The target is an acylphosphatase from Thermoanaerobacterium sp. RBIITD, and the binder is a minibinder of 63 residues.

Target sequence: MMCVLAIININGIVKIEKKMCIRKGCIPTMKKMVHLKLTGYVQGVGLRYSVYRMACNLNITGYAKNLYDGSVEIVAEGDEENIKELIYYIKNGLRWAQVDNVEEKWEDYKGEYSNFDIR

Starting binder sequence: PNEYELVVNAMRDGGELIVLVRARSEEGVRFFMYRVKGFDDEMEKNLEKIIEKIIEDVEKELQ

Structure prediction before any mutation:
């Protein structure tokens, strides 16, 4: 029988807390920074706006920028697990883009961005 | 693993609700994504039930 602990992170829409797990000592998360380079059919398809919206939902700051070689650069700062969730969304959740590759370069958190910009 | 920490993040995207679920256990983290089509203001009034059903589906996938 599976025991789950549901922690609902609310983006103004959902406030459901369900605690089904007696597990003690949750793994702490930490703030990180990641540089992403997305290749594929990633420009002109609303990708930067989709990433912007999800980043805001996940309290991630940084930017998304079209590069001259046809790729998209994303810089993301925030909770490491939220950034991983954003990357998952980029790989699996974009309707109109075809993301062939996501290059990831993880770094220590620097706190350089106060919001998430489209550049 | 018999125990998971589930974190649910939801966002409206046009006529859909995107629901991301992060399931963390001692063995690692698994991600799930669900799209609820035809998501309007009336369905939003029932959001808690929608999320509860999604959690049930995730629990089945984790078995």
């Amino acid at each position: 029988m599976m025991c789950v602990l549901a922690i609902i992170n609310i983006n103004g829409i959902v406030k459901i807390e369900k605690k089904m797990c007696i597990r003690k000592g949750c793994i702490p998360t930490m703030k990180k920074m990641v540089h992403l380079k997305l290749t594929g059919y990633v420009q002109g398809v609303g990708l930067r706006y989709s990433v912007y919206r999800m980043a805001c939902n996940l309290n991630i700051t940084g930017y998304a920028k079209n590069l001259y070689d046809g790729s998209v650069e994303i810089v993301a700062e925030g909770d490491e697990e939220n950034i991983k969730e954003l990357i998952y969304y980029i790989k699996n959740g974009l309707r109109w883009a075809q993301v062939d590759n996501v290059e990831e370069k993880w770094e220590d958190y620097k706190g350089e961005y106060s919001n998430f910009d489209i550049r | 693993p018999n125990e998971y920490e589930l974190v649910v993040n939801a966002m409206r995207d046009g006529g859909e609700l995107i629901v991301l679920v992060r399931a963390r256990s001692e063995e690692g983290v698994r991600f799930f994504m669900y799209r609820v089509k035809g998501f309007d203001d009336e369905m939003e009034k029932n959001l808690e039930k929608i999320i509860e059903k999604i959690i049930e589906d995730v629990e089945k996938e984790l078995q």

Both the structures and the verdicts on binding described here are computed predictions; nothing has been measured.

The starting design serves as the first reference. The first mutant carries Glu48Arg and Leu62Val, both in the binder's helix 1. Glu48 only grazes the target's Lys15, while Leu62 rests against the target's Met2. It is Glu48Arg with Leu62Val whose consequences for binding are predicted here: binding holds, so the reference stays. Arg48 forms a salt bridge with the target's Glu17, and Val62 has no steady contact. Perhaps the new charge pair offsets what the shorter side chain gives up, along with contacts lost elsewhere.

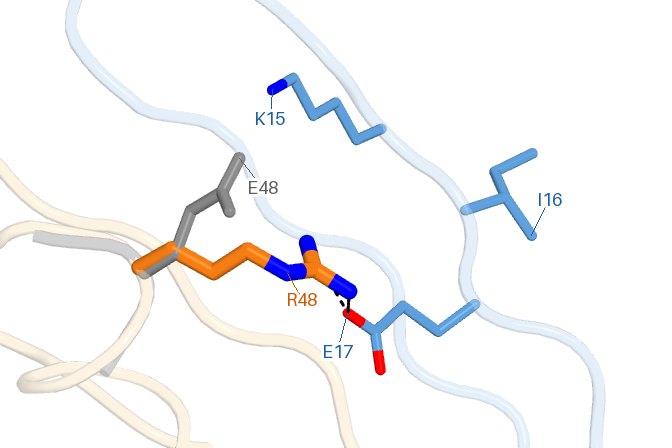
Glu48Arg in close-up, with the old binder side chain in gray, the new one in orange, and the target's Lys15, Ile16 and Glu17 in blue. The close-ups each come from a single predicted structure, whose polar contacts are dashed; some don't hold up in repeat predictions, and the text doesn't count them.

The next mutant combines Asp13Glu in strand 1 with Glu59Arg in helix 1. Asp13 forms a salt bridge with the target's Arg53, and Glu59 lies against the target's Val4. Relative to the reference, the pair is predicted to leave complex formation with the target about unaffected, and the reference is kept. Glu13 now hydrogen-bonds to the target's Ser50 and Tyr89, Arg59 finds no steady partner, and the binder shifts in its pose. The longer acid probably keeps a useful polar role by reaching other partners.

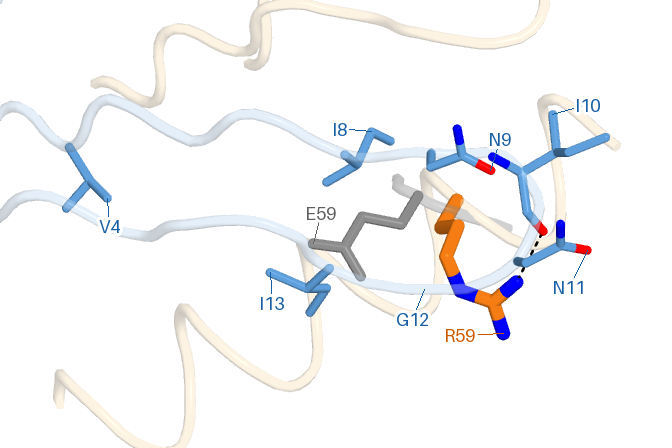
Glu59Arg on the binder, shown with the target's Val4 and residues Ile8 to Ile13.

Two strand 3 substitutions follow, Met33Phe and Arg35His. Met33 packs against the target's Asn92 and Gly93. Arg35 hydrogen-bonds to the backbone of Gly93 and lies along Arg95, despite the like charge. Provided both substitutions are present, the binder's predicted hold on the target loosens greatly, and the reference is unchanged. The model no longer settles on a way of docking, so no new contacts can be read. A bulkier ring and a shorter, less strongly charged side chain may both fit poorly here, but the pair cannot be separated.

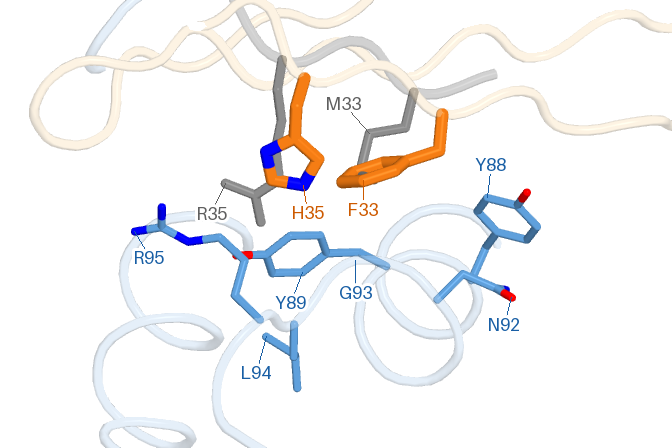
Met33Phe and Arg35His on the binder, with the target's Tyr88, Tyr89, Asn92, Gly93, Leu94 and Arg95.

Ala10Glu in strand 1 is paired with Glu16Arg in strand 2. Ala10 makes only light contact with the target's Asn11 and Asn57; Glu16 forms a salt bridge with the target's Arg95. Modeling suggests that, upon this double change, the binder loses a great deal of affinity for the target, and the reference stands. The docking becomes too uncertain to interpret. One likely factor is charge: Arg16 would set positive against positive at Arg95.

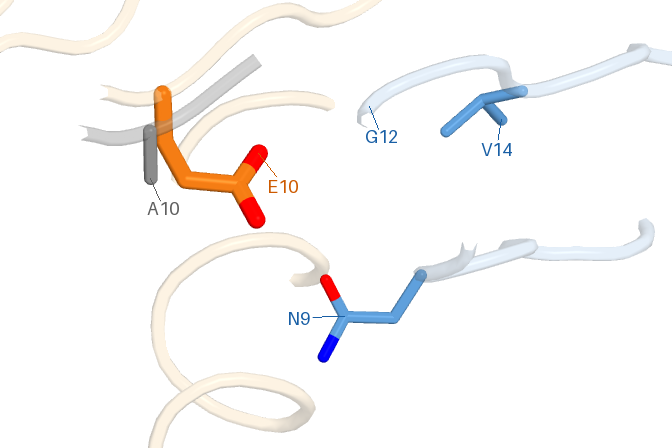
Ala10Glu on the binder, beside the target's Asn9, Gly12 and Val14.

Position 16 changes again, this time as Glu16Tyr, together with Leu62Pro in helix 1. In the reference these residues hold the salt bridge to the target's Arg95 and the contact with its Met2. In the Glu16Tyr, Leu62Pro variant, the predicted bond with the target is far weaker than in the reference, which is retained. Tyr16 only brushes Arg95, and Pro62 has no steady contact. Tyrosine carries no charge to pair with arginine, and proline tends to disrupt helices; either could contribute.

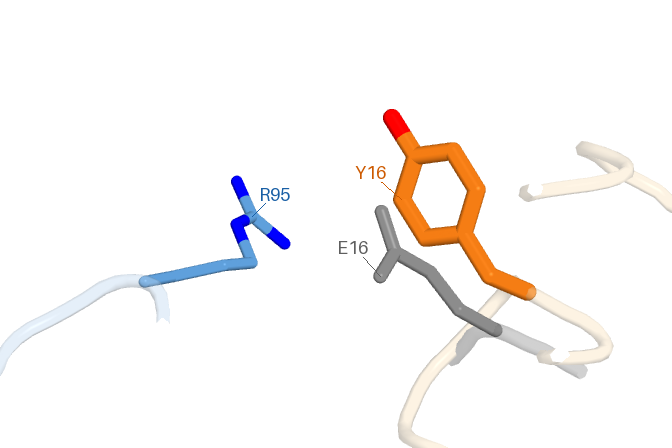
Glu16Tyr on the binder, facing the target's Arg95.

Glu3Ala, in the loop before strand 1, joins Phe31Trp in strand 3. Glu3 sits against the target's Cys3, and Phe31 against its Lys84, Glu85 and Tyr88. Computed for Glu3Ala with Phe31Trp against the reference, the outcome is negative for binding, and the reference remains. Ala3 loses its contact, whereas Trp31 keeps all three of its neighbors. The larger ring may disturb its surroundings, since the binder's Arg22 and Arg24 each lose a contact, but the substitutions are not isolated.

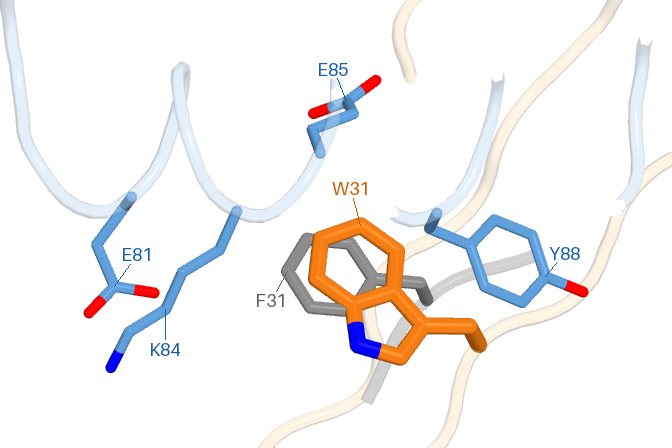
Phe31Trp on the binder, with the target's Glu81, Lys84, Glu85 and Tyr88.

Glu5Met in strand 1 comes with Glu16Pro in strand 2. Glu5 lightly touches the target's Leu5 and Cys26, and Glu16 again holds the salt bridge to Arg95. It is this pair whose consequences for binding are predicted next: binding worsens, and the reference is not replaced. Met5 packs against Cys26, but Pro16 barely meets Arg95. A gain in greasy contact apparently does not make up for the lost charge pair.

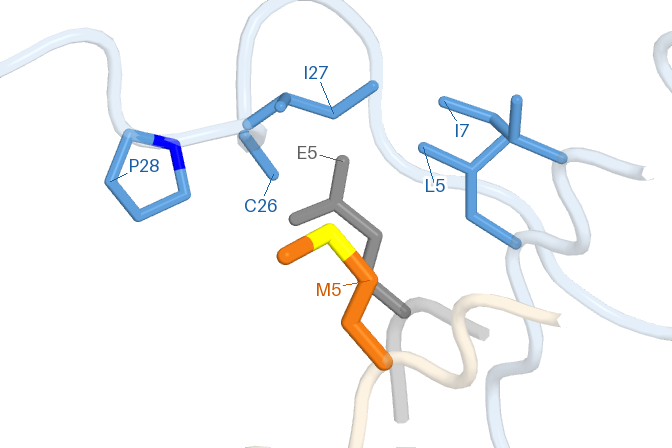
Glu5Met on the binder, near the target's Leu5, Ile7, Cys26, Ile27 and Pro28.

The next mutant has Glu3Tyr in the loop and Leu20Ile in strand 2. Glu3 touches the target's Cys3; Leu20 packs on the target's Met54, Glu85 and Tyr88. Relative to the reference, the pair is predicted to favor complex formation with the target, and this mutant becomes the new reference. Tyr3 has no steady contact. Ile20 gives up Met54, keeps Glu85 and Tyr88, and adds Tyr89, while the pose shifts and the binder's Met33 reaches Tyr88. Ile20 remains greasy and of similar size, which fits this spot, though some backbone pairing is lost and the contacts do not fully explain the gain.

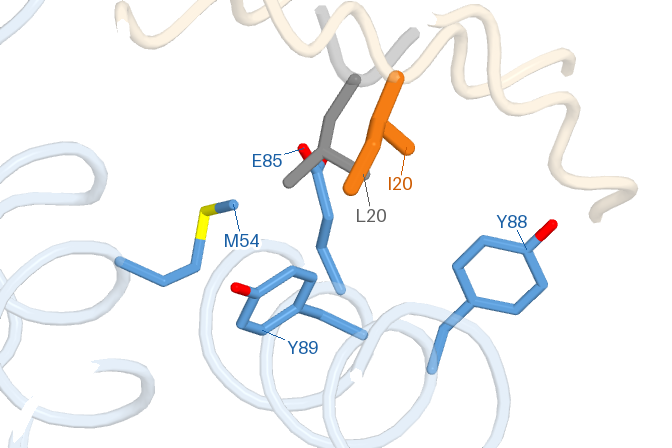
Leu20Ile on the binder, against the target's Met54, Glu85, Tyr88 and Tyr89.

On that new background, Glu5Lys is combined with Ile20Phe. Glu5 now packs on the target's Ile27, and Ile20 on its Glu85, Tyr88 and Tyr89. Provided Glu5Lys and Ile20Phe are present, the binder's hold on the target is expected to loosen greatly; the reference stays. Lys5 moves to Leu5, and Phe20 keeps its neighbors and regains Met54. The larger ring may crowd the strand, as the binder's Asn9 and Ala10 lose contacts, but the substituted residues' own contacts do not account for so large a drop.

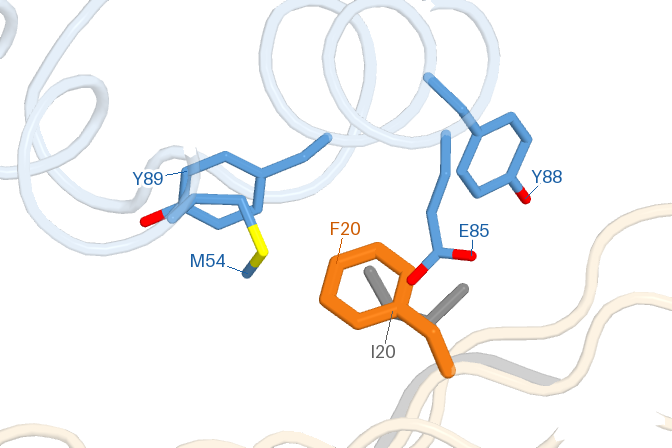
Ile20Phe on the binder, with the target's Met54, Glu85, Tyr88 and Tyr89.

Ala10Leu and Met33Ser come next. Ala10 offers a backbone hydrogen bond to the target's Asn57, and Met33 packs on Tyr88 and Gly93. Modeling suggests that, upon these substitutions, the binder loses much of its affinity for the target, so the reference is kept. Leu10 retains the backbone bond and adds contact with Met2. Ser33 still lies on Tyr88, with a backbone hydrogen bond to it, but leaves Gly93. Serine's small, polar side chain probably fills this greasy contact poorly.

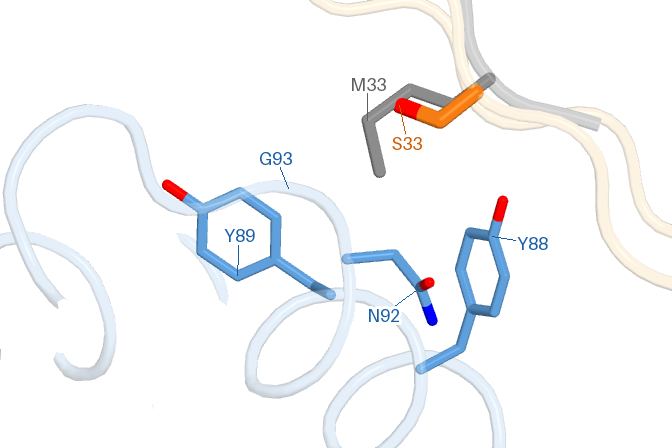
Met33Ser on the binder, with the target's Tyr88, Tyr89, Asn92 and Gly93.

Met11Lys in strand 1 is tried with Glu59Val in helix 1. Met11 packs on the target's Arg53, Met54 and Asn57, while Glu59 has no steady contact in this reference. In the Met11Lys, Glu59Val variant, the predicted bond with the target is much weaker than in the reference, which holds its place. No dependable docking emerges, so new contacts cannot be given. Lysine would bring a positive charge next to Arg53, a plausible source of trouble.

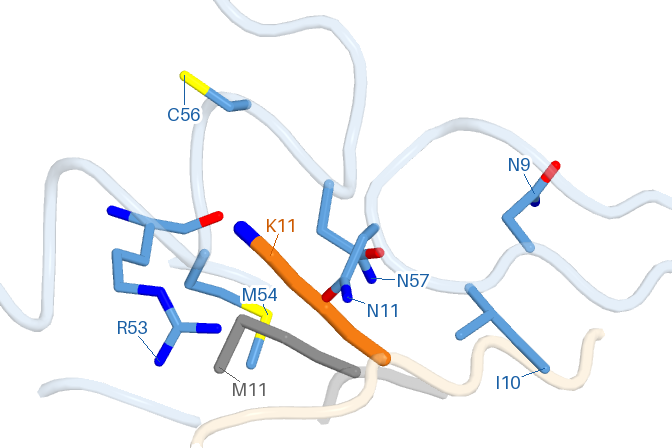
Met11Lys, laid onto the earlier design's pose, with the target's Asn9, Ile10, Asn11, Arg53, Met54, Cys56 and Asn57.

Two neighbors in strand 1 change together, Val7Leu and Val8Leu. Val7 lightly touches the target's Leu5, and Val8 has no steady contact. Computed for Val7Leu with Val8Leu against the reference, the outcome is strongly negative for binding, and the reference is unchanged. The predicted complex loses its definition. Direct contacts cannot explain this; the extra bulk may strain the strand itself.

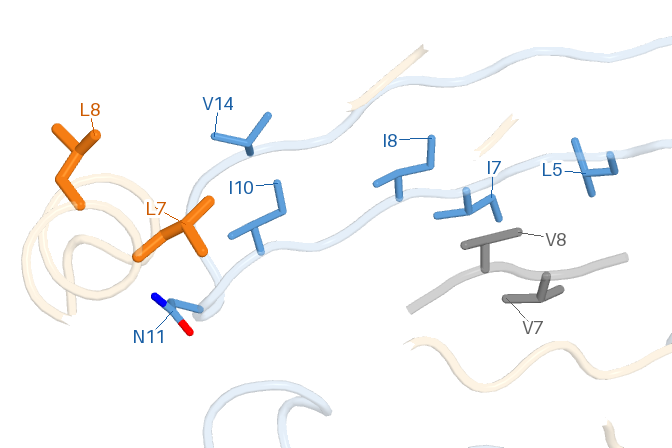
Val7Leu and Val8Leu, laid onto the earlier design's pose, with the target's Leu5, Ile7, Ile8, Ile10, Asn11 and Val14.

Phe31Tyr in strand 3 is joined by Glu48Asp in helix 1. Phe31 packs on the target's Lys84, Glu85 and Tyr88, and Glu48 has no steady contact. It is Phe31Tyr with Glu48Asp whose consequences are predicted here: binding improves, and this mutant is the new reference. Tyr31 keeps Glu85 and Tyr88 but leaves Lys84; Asp48 pairs with Lys15, though Glu17's like charge is close. Tyrosine preserves the aromatic ring while adding a polar group, which may suit this mixed surface. The salt bridge may help too.

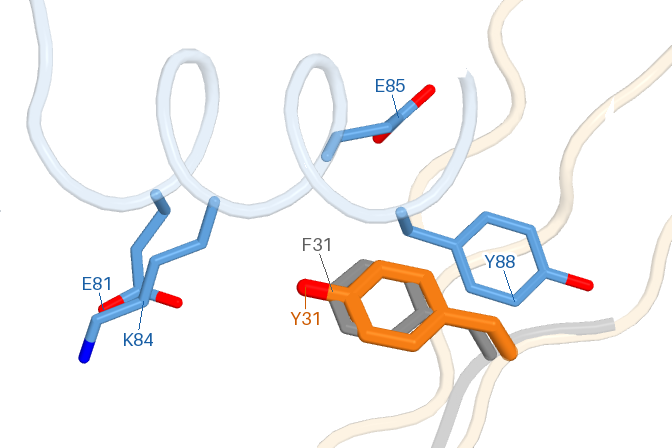
Phe31Tyr on the binder, with the target's Glu81, Lys84, Glu85 and Tyr88.

Position 31 is revisited with Tyr31Leu, alongside Ile55Val in helix 1. Tyr31 lies on the target's Glu85 and Tyr88; Ile55 just touches Ala6. Relative to the reference, the pair is predicted to strongly disfavor complex formation with the target, and the reference remains. Leu31 stays on Tyr88, with a backbone hydrogen bond there, but loses Glu85; Val55 grazes Val4 instead. Loss of the aromatic ring is the likelier cause, as Val55 alters little.

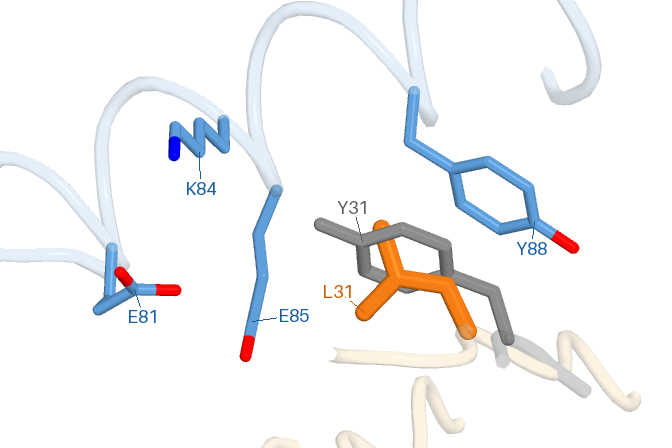
Tyr31Leu on the binder, with the target's Glu81, Lys84, Glu85 and Tyr88.

Leu6Ile and Val8Asp both fall in strand 1. Leu6 packs on the target's Val4 and pairs by backbone with Leu5; Val8 packs on Ile8 and pairs by backbone with Ile7 and Asn9. Provided Leu6Ile and Val8Asp are present, the binder's hold on the target is predicted to loosen greatly, leaving the reference in place. The model gives no trustworthy arrangement. Asp8 would put a charge against greasy Ile8, a probable penalty.

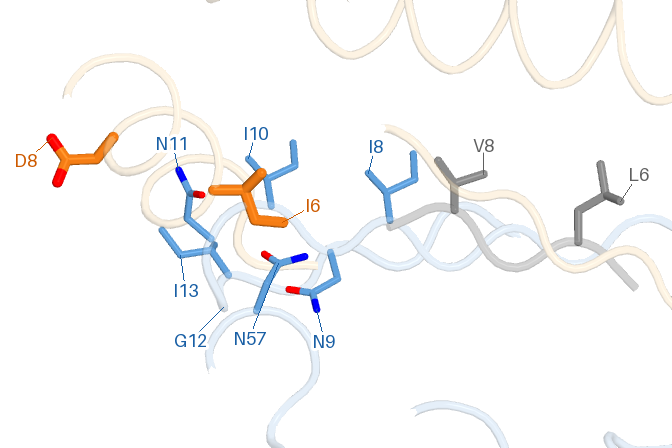
Leu6Ile and Val8Asp, laid onto the earlier design's pose, with the target's Asn57 and residues Ile8 to Ile13.

Tyr3Asp in the loop is paired with Glu59Val in helix 1. Tyr3 contacts the target's Cys3 and Arg23, and Glu59 its Val4. Modeling suggests that, upon both substitutions, the binder roughly retains its affinity for the target, so the reference is not replaced. Asp3 settles on Asn9 and Val59 on Ile8 as the pose shifts. Several contacts are exchanged for others, which may be why little changes overall.

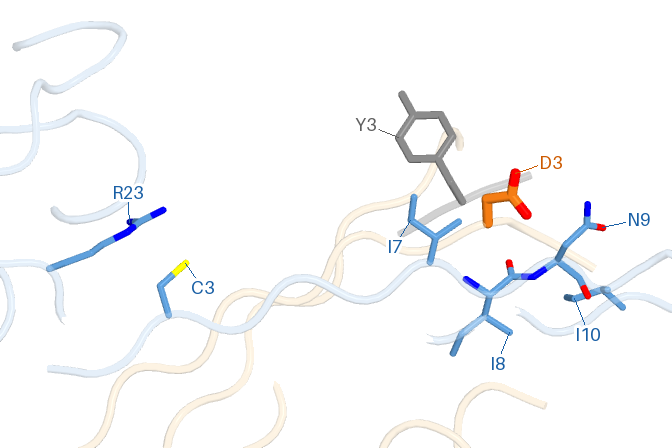
Tyr3Asp on the binder, with the target's Cys3, Ile7, Ile8, Asn9, Ile10 and Arg23.

Gly38Asp, in a loop, accompanies Leu47Lys in helix 1. Gly38 has no steady contact, and Leu47 packs on the target's Ile10. In the Gly38Asp, Leu47Lys variant, the predicted bond with the target is stronger than in the reference, and the mutant takes over that role. Yet neither Asp38 nor Lys47 has a steady contact, and Tyr3 and Tyr4 of the binder lose some of theirs. The contacts therefore do not explain the gain.

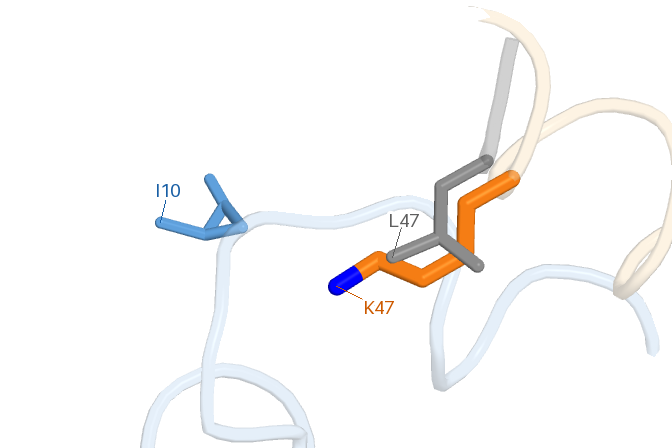
Leu47Lys on the binder, beside the target's Ile10.

This last mutant is the best design overall, predicted to bind far better than the start. It carries Glu3Tyr, Leu20Ile, Phe31Tyr, Gly38Asp, Leu47Lys and Glu48Asp.

Final binder sequence: PNYYELVVNAMRDGGELIVIVRARSEEGVRYFMYRVKDFDDEMEKNKDKIIEKIIEDVEKELQ

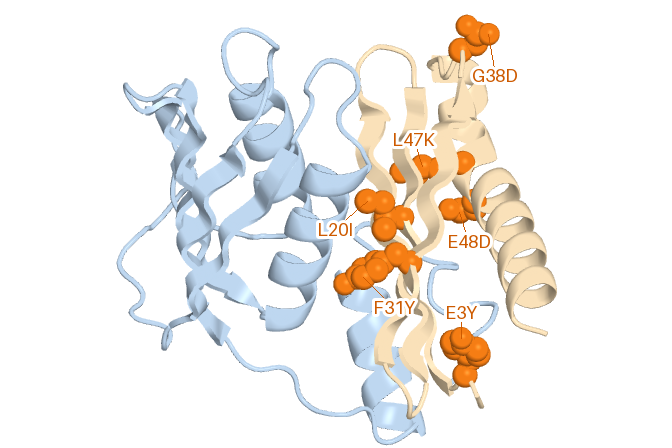
The whole final complex, with the target in pale blue, the binder in pale orange, and the side chains that differ from the start as orange spheres.

Taken together, the predictions favor a binder whose strands meet the target's Arg53 to Leu58 and Glu81 to Arg95. Position 16 wants an acid facing Arg95: arginine, tyrosine and proline all accompany losses, though never alone. Position 13 also suits an acid, with aspartate or glutamate tolerated near Arg53. Position 31 favors an aromatic side chain of moderate size on Glu85 and Tyr88; tyrosine appears in the best design, while tryptophan and leucine accompany losses. Position 20 favors isoleucine, with phenylalanine a risk. Methionine is the safest choice at 11 and 33, and small alanine at 10. Arg22 and Arg24 are worth keeping for their acidic partners, Glu81 and Glu85, although neither was varied. In strand 1, bulkier residues at 7 and 8 together, or a charge at 8 alongside a change at 6, are best avoided. Positions 3, 48 and 59 tolerate more variety, and charge at 38 and 47 is compatible with the best prediction. Since every mutant pairs two substitutions, these lessons about single positions remain provisional.